Antibody substitutions against a YabP/YqfC family sporulation protein

The target was a YabP/YqfC family sporulation protein from Bacillota, with this sequence: MQNEIRQSILTLENQSRLALTGVERVDSFSDREIRLTVGGKKARIEGSKLKVLSFSEGSGNFTASGNVDSIRFSQTVKGASHLFK

The starting antibody Fv, numbered sequentially along each chain (H: marks heavy, L: light, and target residues have no prefix): VH: EVQLQESGPSLVKPSQTLSLTCSVTGDSVDDNNYSWIRKFPGNKLEYMGYIGLFDRARYHPSLKSRISITRDTSKNQHYLQLSSVTTEDTATYYCANSMLRYWGEGTLVTVSA VL: DIVLTQSPATLSVTPGDSVSLSCRASQSIDDDLHWYQQKSHESPRLLIKYADTRLSGIPSRFSGSGSGTDFTLSINSVETEDFGMYFCQQDFEVISTFGGGTKLEIK

Binding was never measured, and all structures and outcomes here came from computational prediction.

Round 1 combined H:N33S, H:R58Y, L:F92W and L:V94L, and predicted binding was stronger. H:Ser33, in CDR-H1, kept the backbone pairing with Phe29, while its side-chain hydrogen bond moved from the backbone of Asp27 to that of Phe29. H:Tyr58 removed a positive charge beside Arg25, plausibly easing repulsion. In CDR-L3, L:Trp92 retained the hold on Lys42, and the longer L:Leu94 reached Asp27 as well as Arg25. The substitutions could not be credited separately, and together they became the baseline.

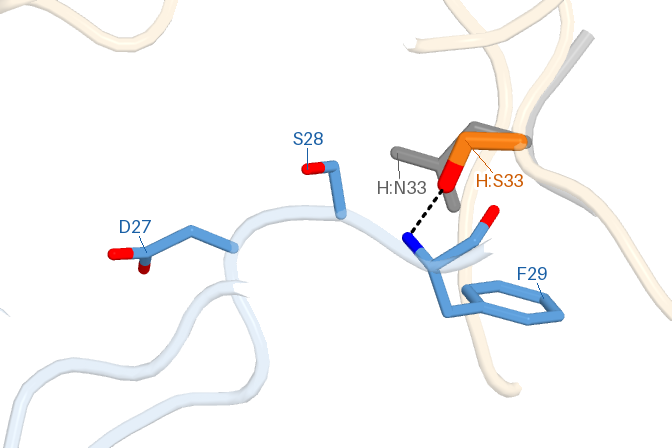
H:N33S beside Asp27, Ser28 and Phe29, with the old side chain gray, the new one orange and target residues blue. Dashes in these pictures mark polar contacts in a single prediction; a bond that most other predictions lack is treated as absent in the text.

Round 2 tried H:A57T, H:S98N, H:R101E and L:L94V, which ranked worse and were dropped. In CDR-H3, H:Glu101 turned a repulsion with Arg32 into a salt bridge, and H:Asn98 added packing on Ser28. H:Ser33, however, lost its own packing there and its side-chain bond to Phe29, perhaps displaced by the larger asparagine. L:Val94 kept the leucine's partners, and H:Thr57 made no stable contact.

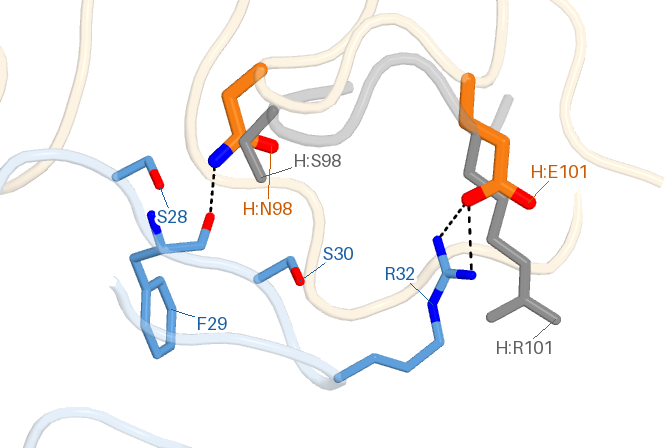
H:S98N and H:R101E with Ser28, Phe29, Ser30 and Arg32.

With H:F54Y, H:S98G, L:Y50F and L:E93R in round 3, predicted affinity was much lower, so the baseline stayed. Removing the hydroxyl of L:Tyr50, in CDR-L2, cost the hydrogen bond to Glu33, and H:Gly98 gave up the serine's bond to the Phe29 backbone. L:Arg93 brought a positive charge near Lys42. Any of these could have outweighed the new bond from H:Tyr54 to the Phe55 backbone.

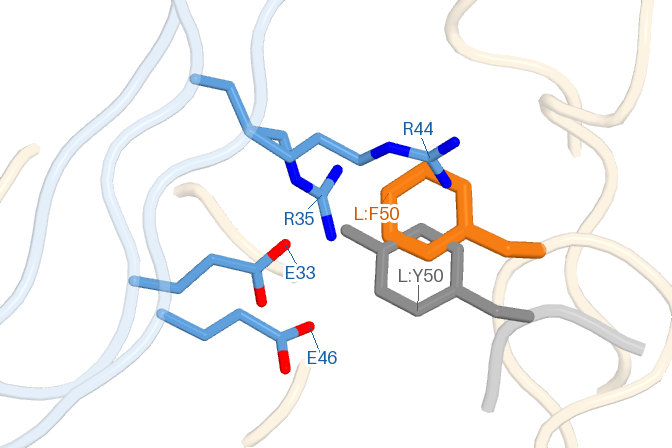
L:Y50F among Glu33, Arg35, Arg44 and Glu46.

Round 4 paired H:R101E with L:D91S, and the pair was predicted to be helpful. The charges did not explain it: H:Glu101 escaped the repulsion with Arg32 only to sit near Asp31 and Glu33, and L:Ser91 surrendered a salt bridge to Arg35. H:Met99, though, now packed against Ser28, Phe29 and Arg35 as well as Glu33, so a closer seating of CDR-H3 may have been the gain. This design became the baseline.

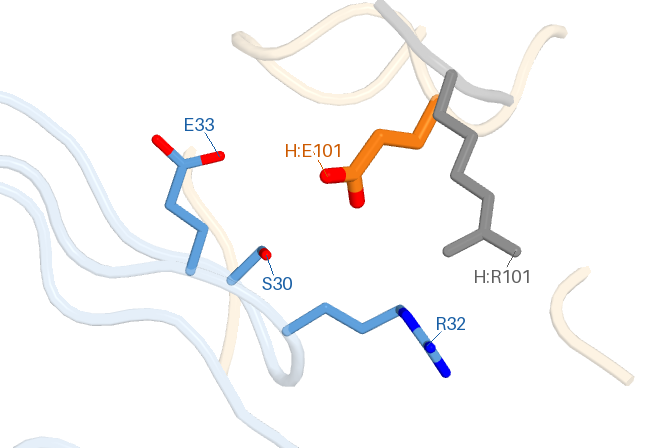
H:R101E near Ser30, Arg32 and Glu33.

Round 5 introduced H:G52D and L:Y50H, which ranked far worse and were discarded. L:His50 still bonded to Glu33 but exchanged Arg35 for Arg44 as a hydrogen-bond partner. H:Asp52, in CDR-H2, found no partner where the glycine had grazed Phe29, and H:Ser33 lost its backbone pairing with that residue. A side chain at H:52 may have left too little room for the target strand.

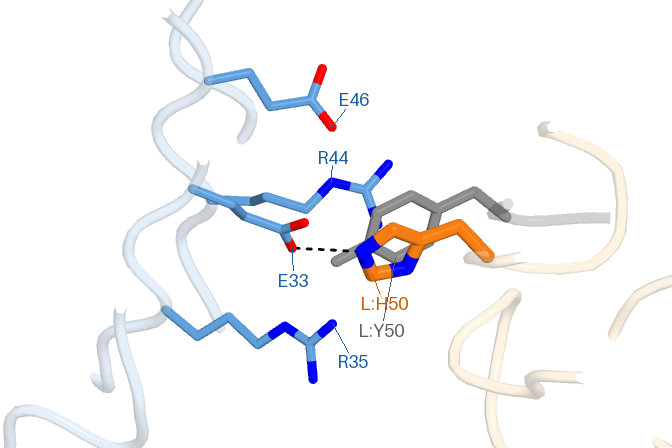
L:Y50H with Glu33, Arg35, Arg44 and Glu46.

In round 6, H:D31E, H:L53F, H:R56T and H:Y58W gave much weaker predicted binding and were not kept. H:Glu31 reached Lys51, H:Phe53 added Val52 to the leucine's hydrophobic contacts, and H:Trp58 lay against Arg25. But H:Thr56, short and neutral, could not replace the arginine's salt bridge to Glu57, and H:Met99 lost most of its packing. Those losses apparently mattered more than the added contacts.

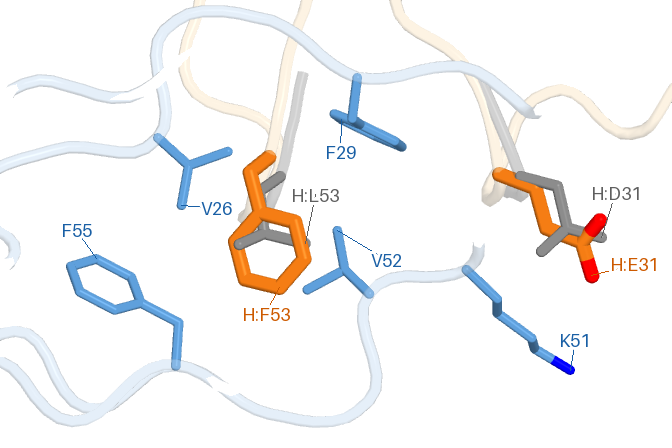
H:L53F and H:D31E with Val26, Phe29, Lys51, Val52 and Phe55.

Round 7 made H:Y50F, H:L53Y, H:F54Y and H:E101Q, and predicted affinity was lower, leaving the baseline in place. H:Phe50 lacked the hydroxyl that had bonded to the Asp27 backbone. H:Tyr53 reached Val52, while H:Tyr54 traded packing on Phe55 and Glu57 for a bond to the Phe55 backbone. H:Gln101 removed the charge near Asp31 and Glu33 but engaged nothing, and the H:Met99 packing receded again.

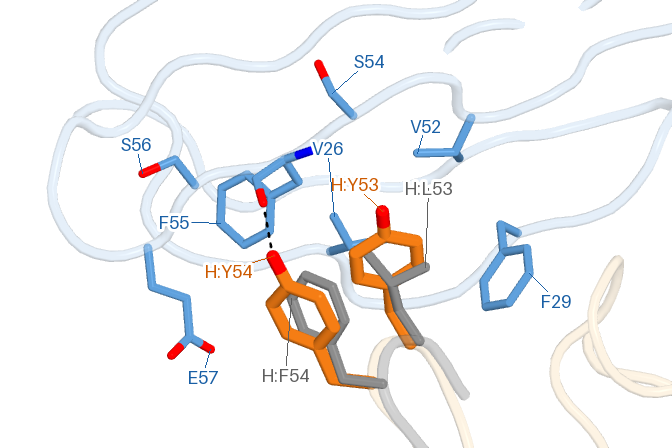
H:L53Y and H:F54Y beside Val26, Phe29, Val52, Phe55 and Glu57.

The round 8 design, with H:D31V, H:R56Q, L:D31Y and L:L94W, was expected to be a much weaker binder and was set aside. Neutral replacements broke the salt bridges from H:Arg56 to Glu57 and from L:Asp31, in CDR-L1, to Arg44, and H:Phe54 came away from Phe55. H:Val31 only skimmed the surface, as the aspartate had. Extra packing of L:Trp94 on Arg25 seemed poor compensation for the lost charge pairs.

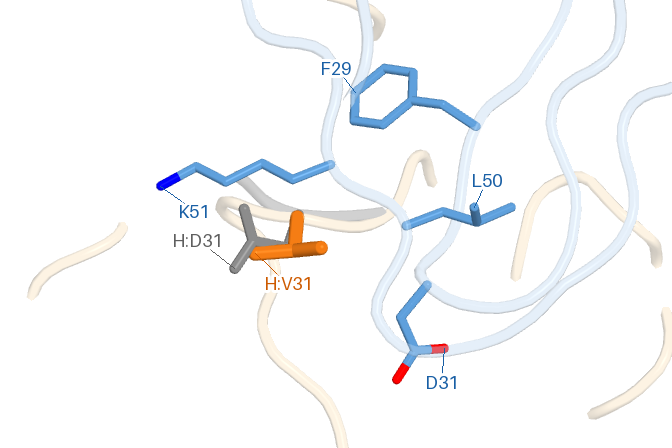
H:D31V near Phe29, Asp31, Leu50 and Lys51.

Round 9 tested H:F54V with L:Y50E, a pair predicted to be very harmful and not retained. H:Val54 was apparently too short to reach Phe55 and Glu57 as the ring had. L:Glu50 formed a salt bridge with Arg44 but also faced Glu33 and Glu46. This patch mixed both charges, which probably suited a neutral tyrosine, able to donate and accept hydrogen bonds, better than an acid.

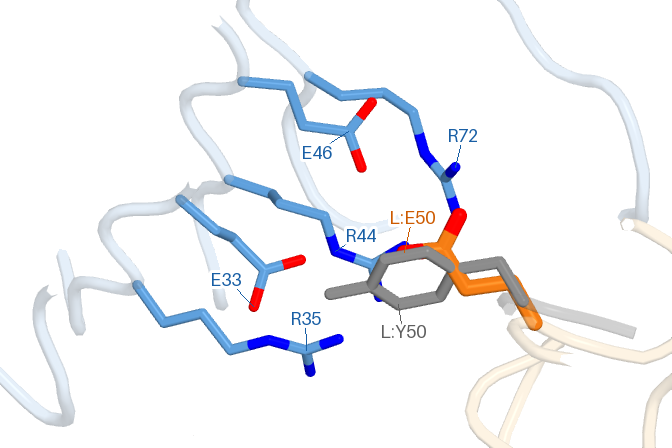
L:Y50E among Glu33, Arg35, Arg44, Glu46 and Arg72.

H:G52S and H:R56S, in round 10, ranked far worse, and the baseline held. H:Ser56 only brushed Glu57, so the salt bridge was gone. H:Ser52 made no stable contact, and H:Ser33 again lost its backbone pairing with Phe29. Seeing the same disruption with serine and aspartate suggested that even a small side chain fitted poorly at H:52.

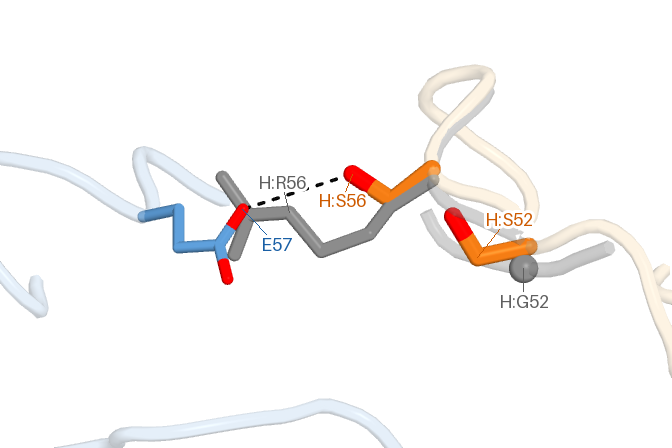
H:R56S and H:G52S with Glu57, the old binder superimposed on the new pose.

Round 11 brought H:N32S, H:S33L, H:M99Y and L:S91L; predicted binding was much weaker, and none was carried forward. H:Ser32 still rested on Ser30. H:Leu33 kept the backbone pairing with Phe29 but had no hydroxyl for the side-chain bond. H:Tyr99 bonded to Glu33 while abandoning the methionine's other partners, and L:Leu91 now lay against Arg35. Added bulk may have shifted the fit, since H:Tyr50 also let go of Asp27.

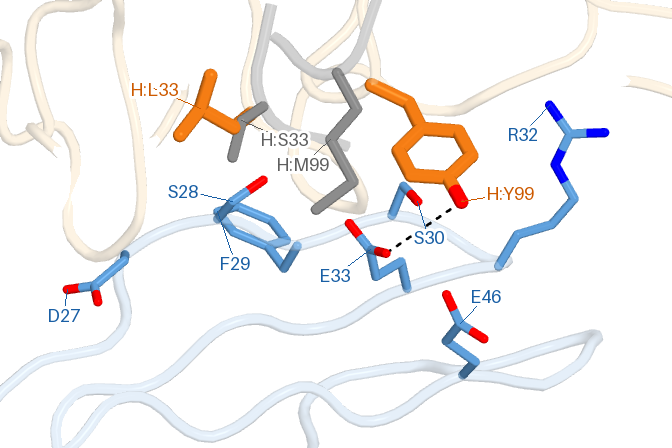
H:M99Y and H:S33L with Asp27, Ser28, Phe29, Ser30, Arg32 and Glu33.

Round 12 combined H:D31N, H:S33A, H:M99G and L:R54L, which together were predicted to be harmless but no improvement, so the baseline remained. H:Gly99 shed the methionine's packing, and H:Ala33 lost the hydroxyl bond while preserving the backbone pairing. H:Asn31 settled against Asp31, Leu50 and Lys51, and neighbouring residues also engaged Asp31, possibly offsetting those losses. L:54 made no lasting contact in either form.

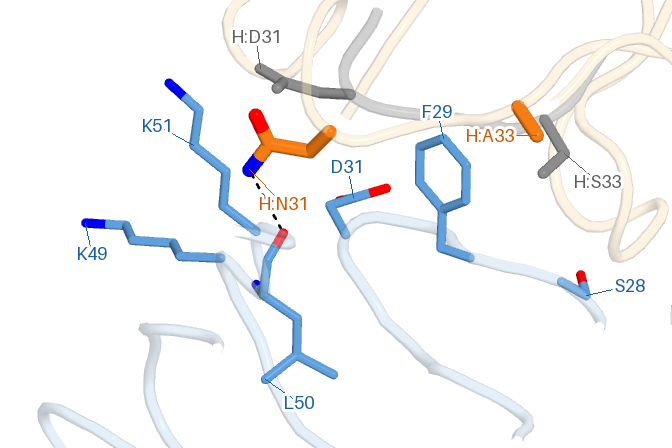
H:D31N and H:S33A with Ser28, Phe29, Asp31, Leu50 and Lys51.

With H:D31N, H:F54Y, H:A57T and H:M99L in round 13, predicted affinity was higher, and this became the baseline. H:Leu99 kept the methionine's partners with a less flexible side chain. H:Tyr54 both packed on Phe55 and bonded to its backbone. H:Asn31 touched the target only lightly but removed a negative charge near Asp31, while H:Thr57 had no stable contact. The contacts changed little and did not single out a cause.

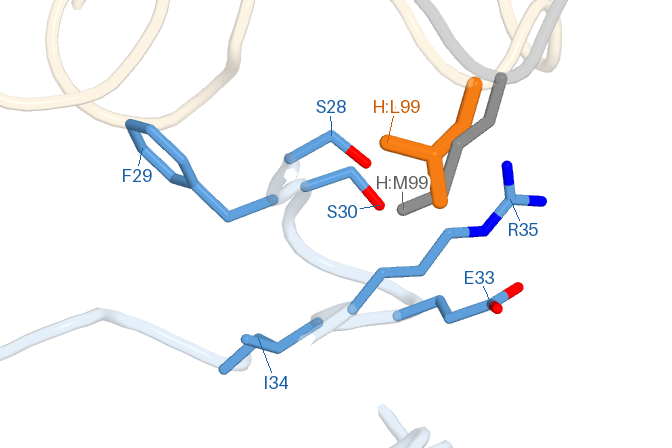
H:M99L against Ser28, Phe29, Glu33 and Arg35.

Round 14 applied H:N31D and H:E101A, which ranked worse and were dropped. H:Asp31 remained at the fringe of the site. H:Ala101 lost the glutamate's hydrogen bond to Ser30, H:Tyr102 lost its bond to Asp31, and H:Leu99 slipped off Ser28 and Phe29. The glutamate may have helped position CDR-H3 despite its acidic neighbours, though the restored charge at H:31 could also have contributed.

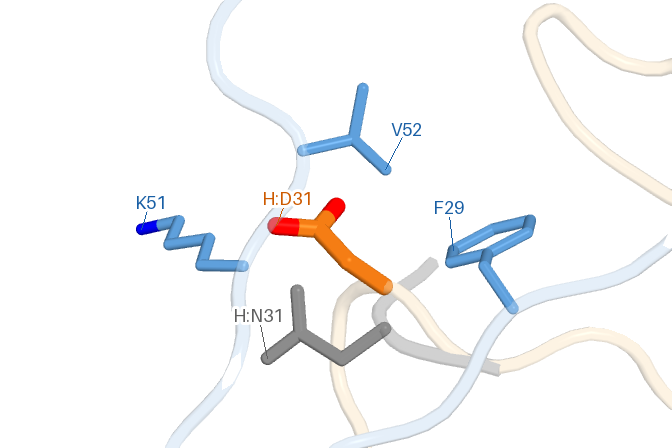
H:N31D near Phe29, Lys51 and Val52.

In round 15, H:Y58F, L:D32L, L:K49Y and L:S91E were predicted to be very harmful, and the baseline was unchanged. L:Leu32 could only pack on Lys42 where the aspartate had paired with its charge. L:Tyr49, a framework position, lost the lysine's salt bridges to Glu33 and Glu46. L:Glu91 gained one to Arg35 and H:Phe58 packed on Arg25, but H:Leu99 lost most of its contacts. The original arrangement of charges seemed the better match.

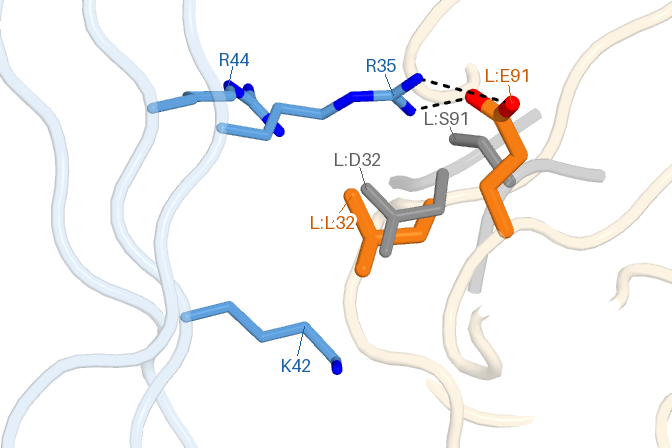
L:D32L and L:S91E with Arg35, Lys42 and Arg44.

Round 16 tried H:N31W, H:R56N, L:S28Q and L:Y50D, which ranked far worse and were discarded. The complex could not be modelled reliably, so the new contacts were unknown. The substitutions removed the arginine that had paired with Glu57 and put an acid in place of the tyrosine beside Glu33, both plausible liabilities. H:Asn31 and L:Ser28 had made little or no contact.

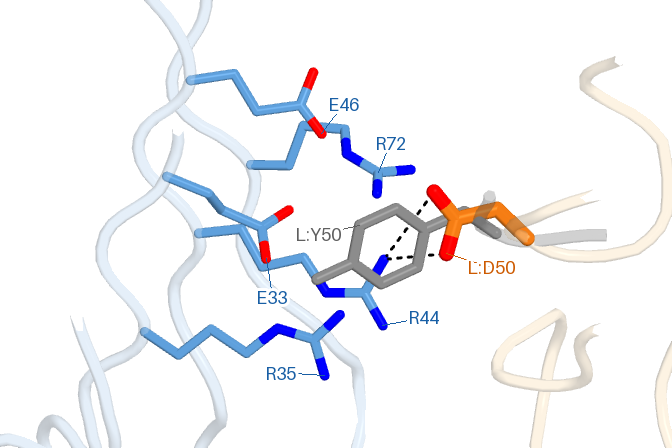
L:Y50D with Glu33, Arg35, Arg44, Glu46 and Arg72.

Round 17 paired H:Y54F with L:D30E, and predicted binding was about the same, so the baseline stood. H:Phe54 lost the backbone bond but kept its packing on Phe55 and regained Glu57. L:Glu30 lost the aspartate's hydrogen bond to Thr76. Neither bond appeared essential, and the ring at H:54 probably mattered more than its hydroxyl.

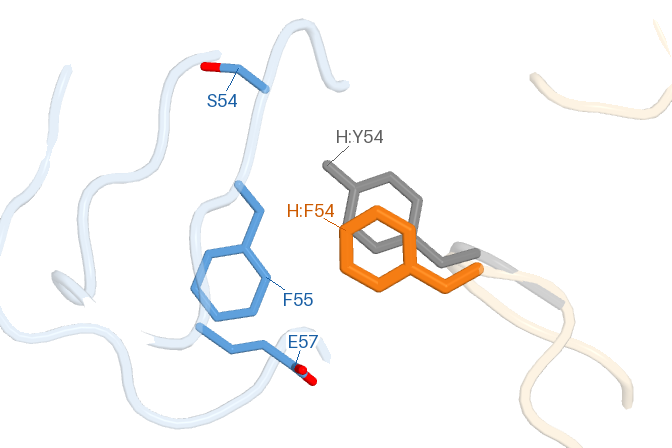
H:Y54F beside Ser54, Phe55 and Glu57.

The best design was that of round 13, which ranked far better than the start and had a confidently predicted interface. It carried H:D31N, H:N33S, H:F54Y, H:A57T, H:R58Y, H:M99L, H:R101E, L:D91S, L:F92W and L:V94L.

Its sequence was: VH: EVQLQESGPSLVKPSQTLSLTCSVTGDSVDNNSYSWIRKFPGNKLEYMGYIGLYDRTYYHPSLKSRISITRDTSKNQHYLQLSSVTTEDTATYYCANSLLEYWGEGTLVTVSA VL: DIVLTQSPATLSVTPGDSVSLSCRASQSIDDDLHWYQQKSHESPRLLIKYADTRLSGIPSRFSGSGSGTDFTLSINSVETEDFGMYFCQQSWELISTFGGGTKLEIK

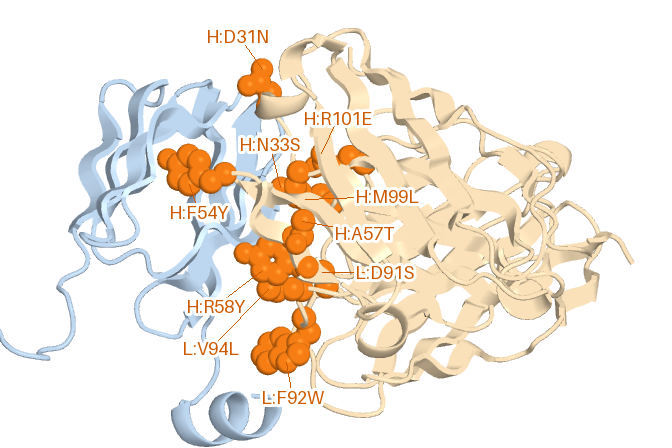
The final complex, with the target pale blue, the binder pale orange and side chains that differ from the start as orange spheres.

Since substitutions always came in groups, the preferences at each position were inferences. The predictions favored a heavy chain lying closely along the strand from Val26 to Phe29, with a small H:33 pairing to the Phe29 backbone, glycine at H:52, and the H:Tyr50 hydroxyl bonding to the Asp27 backbone. They favored leucine at H:53 on the hydrophobic patch of Val26, Phe29, Val52 and Phe55, either aromatic ring tried at H:54, and arginine at H:56 for Glu57. In CDR-H3, the best designs had leucine or methionine at H:99 and glutamate at H:101, although glycine at H:99 was tolerated alongside new contacts elsewhere.

On the light chain, the predictions favored L:Tyr50 between Glu33, Arg35 and Arg44, aspartates at L:31 and L:32 for Arg44 and Lys42, L:Lys49 for Glu33 and Glu46, and an aromatic L:92 on Lys42. The changes to avoid were replacing H:Gly52, H:Arg56 or L:Tyr50, since every design that did so ranked far worse. Larger rings at H:53 brought no predicted gain in the combinations tried, and a new salt bridge was a poor guide when the surrounding packing or backbone pairing was lost.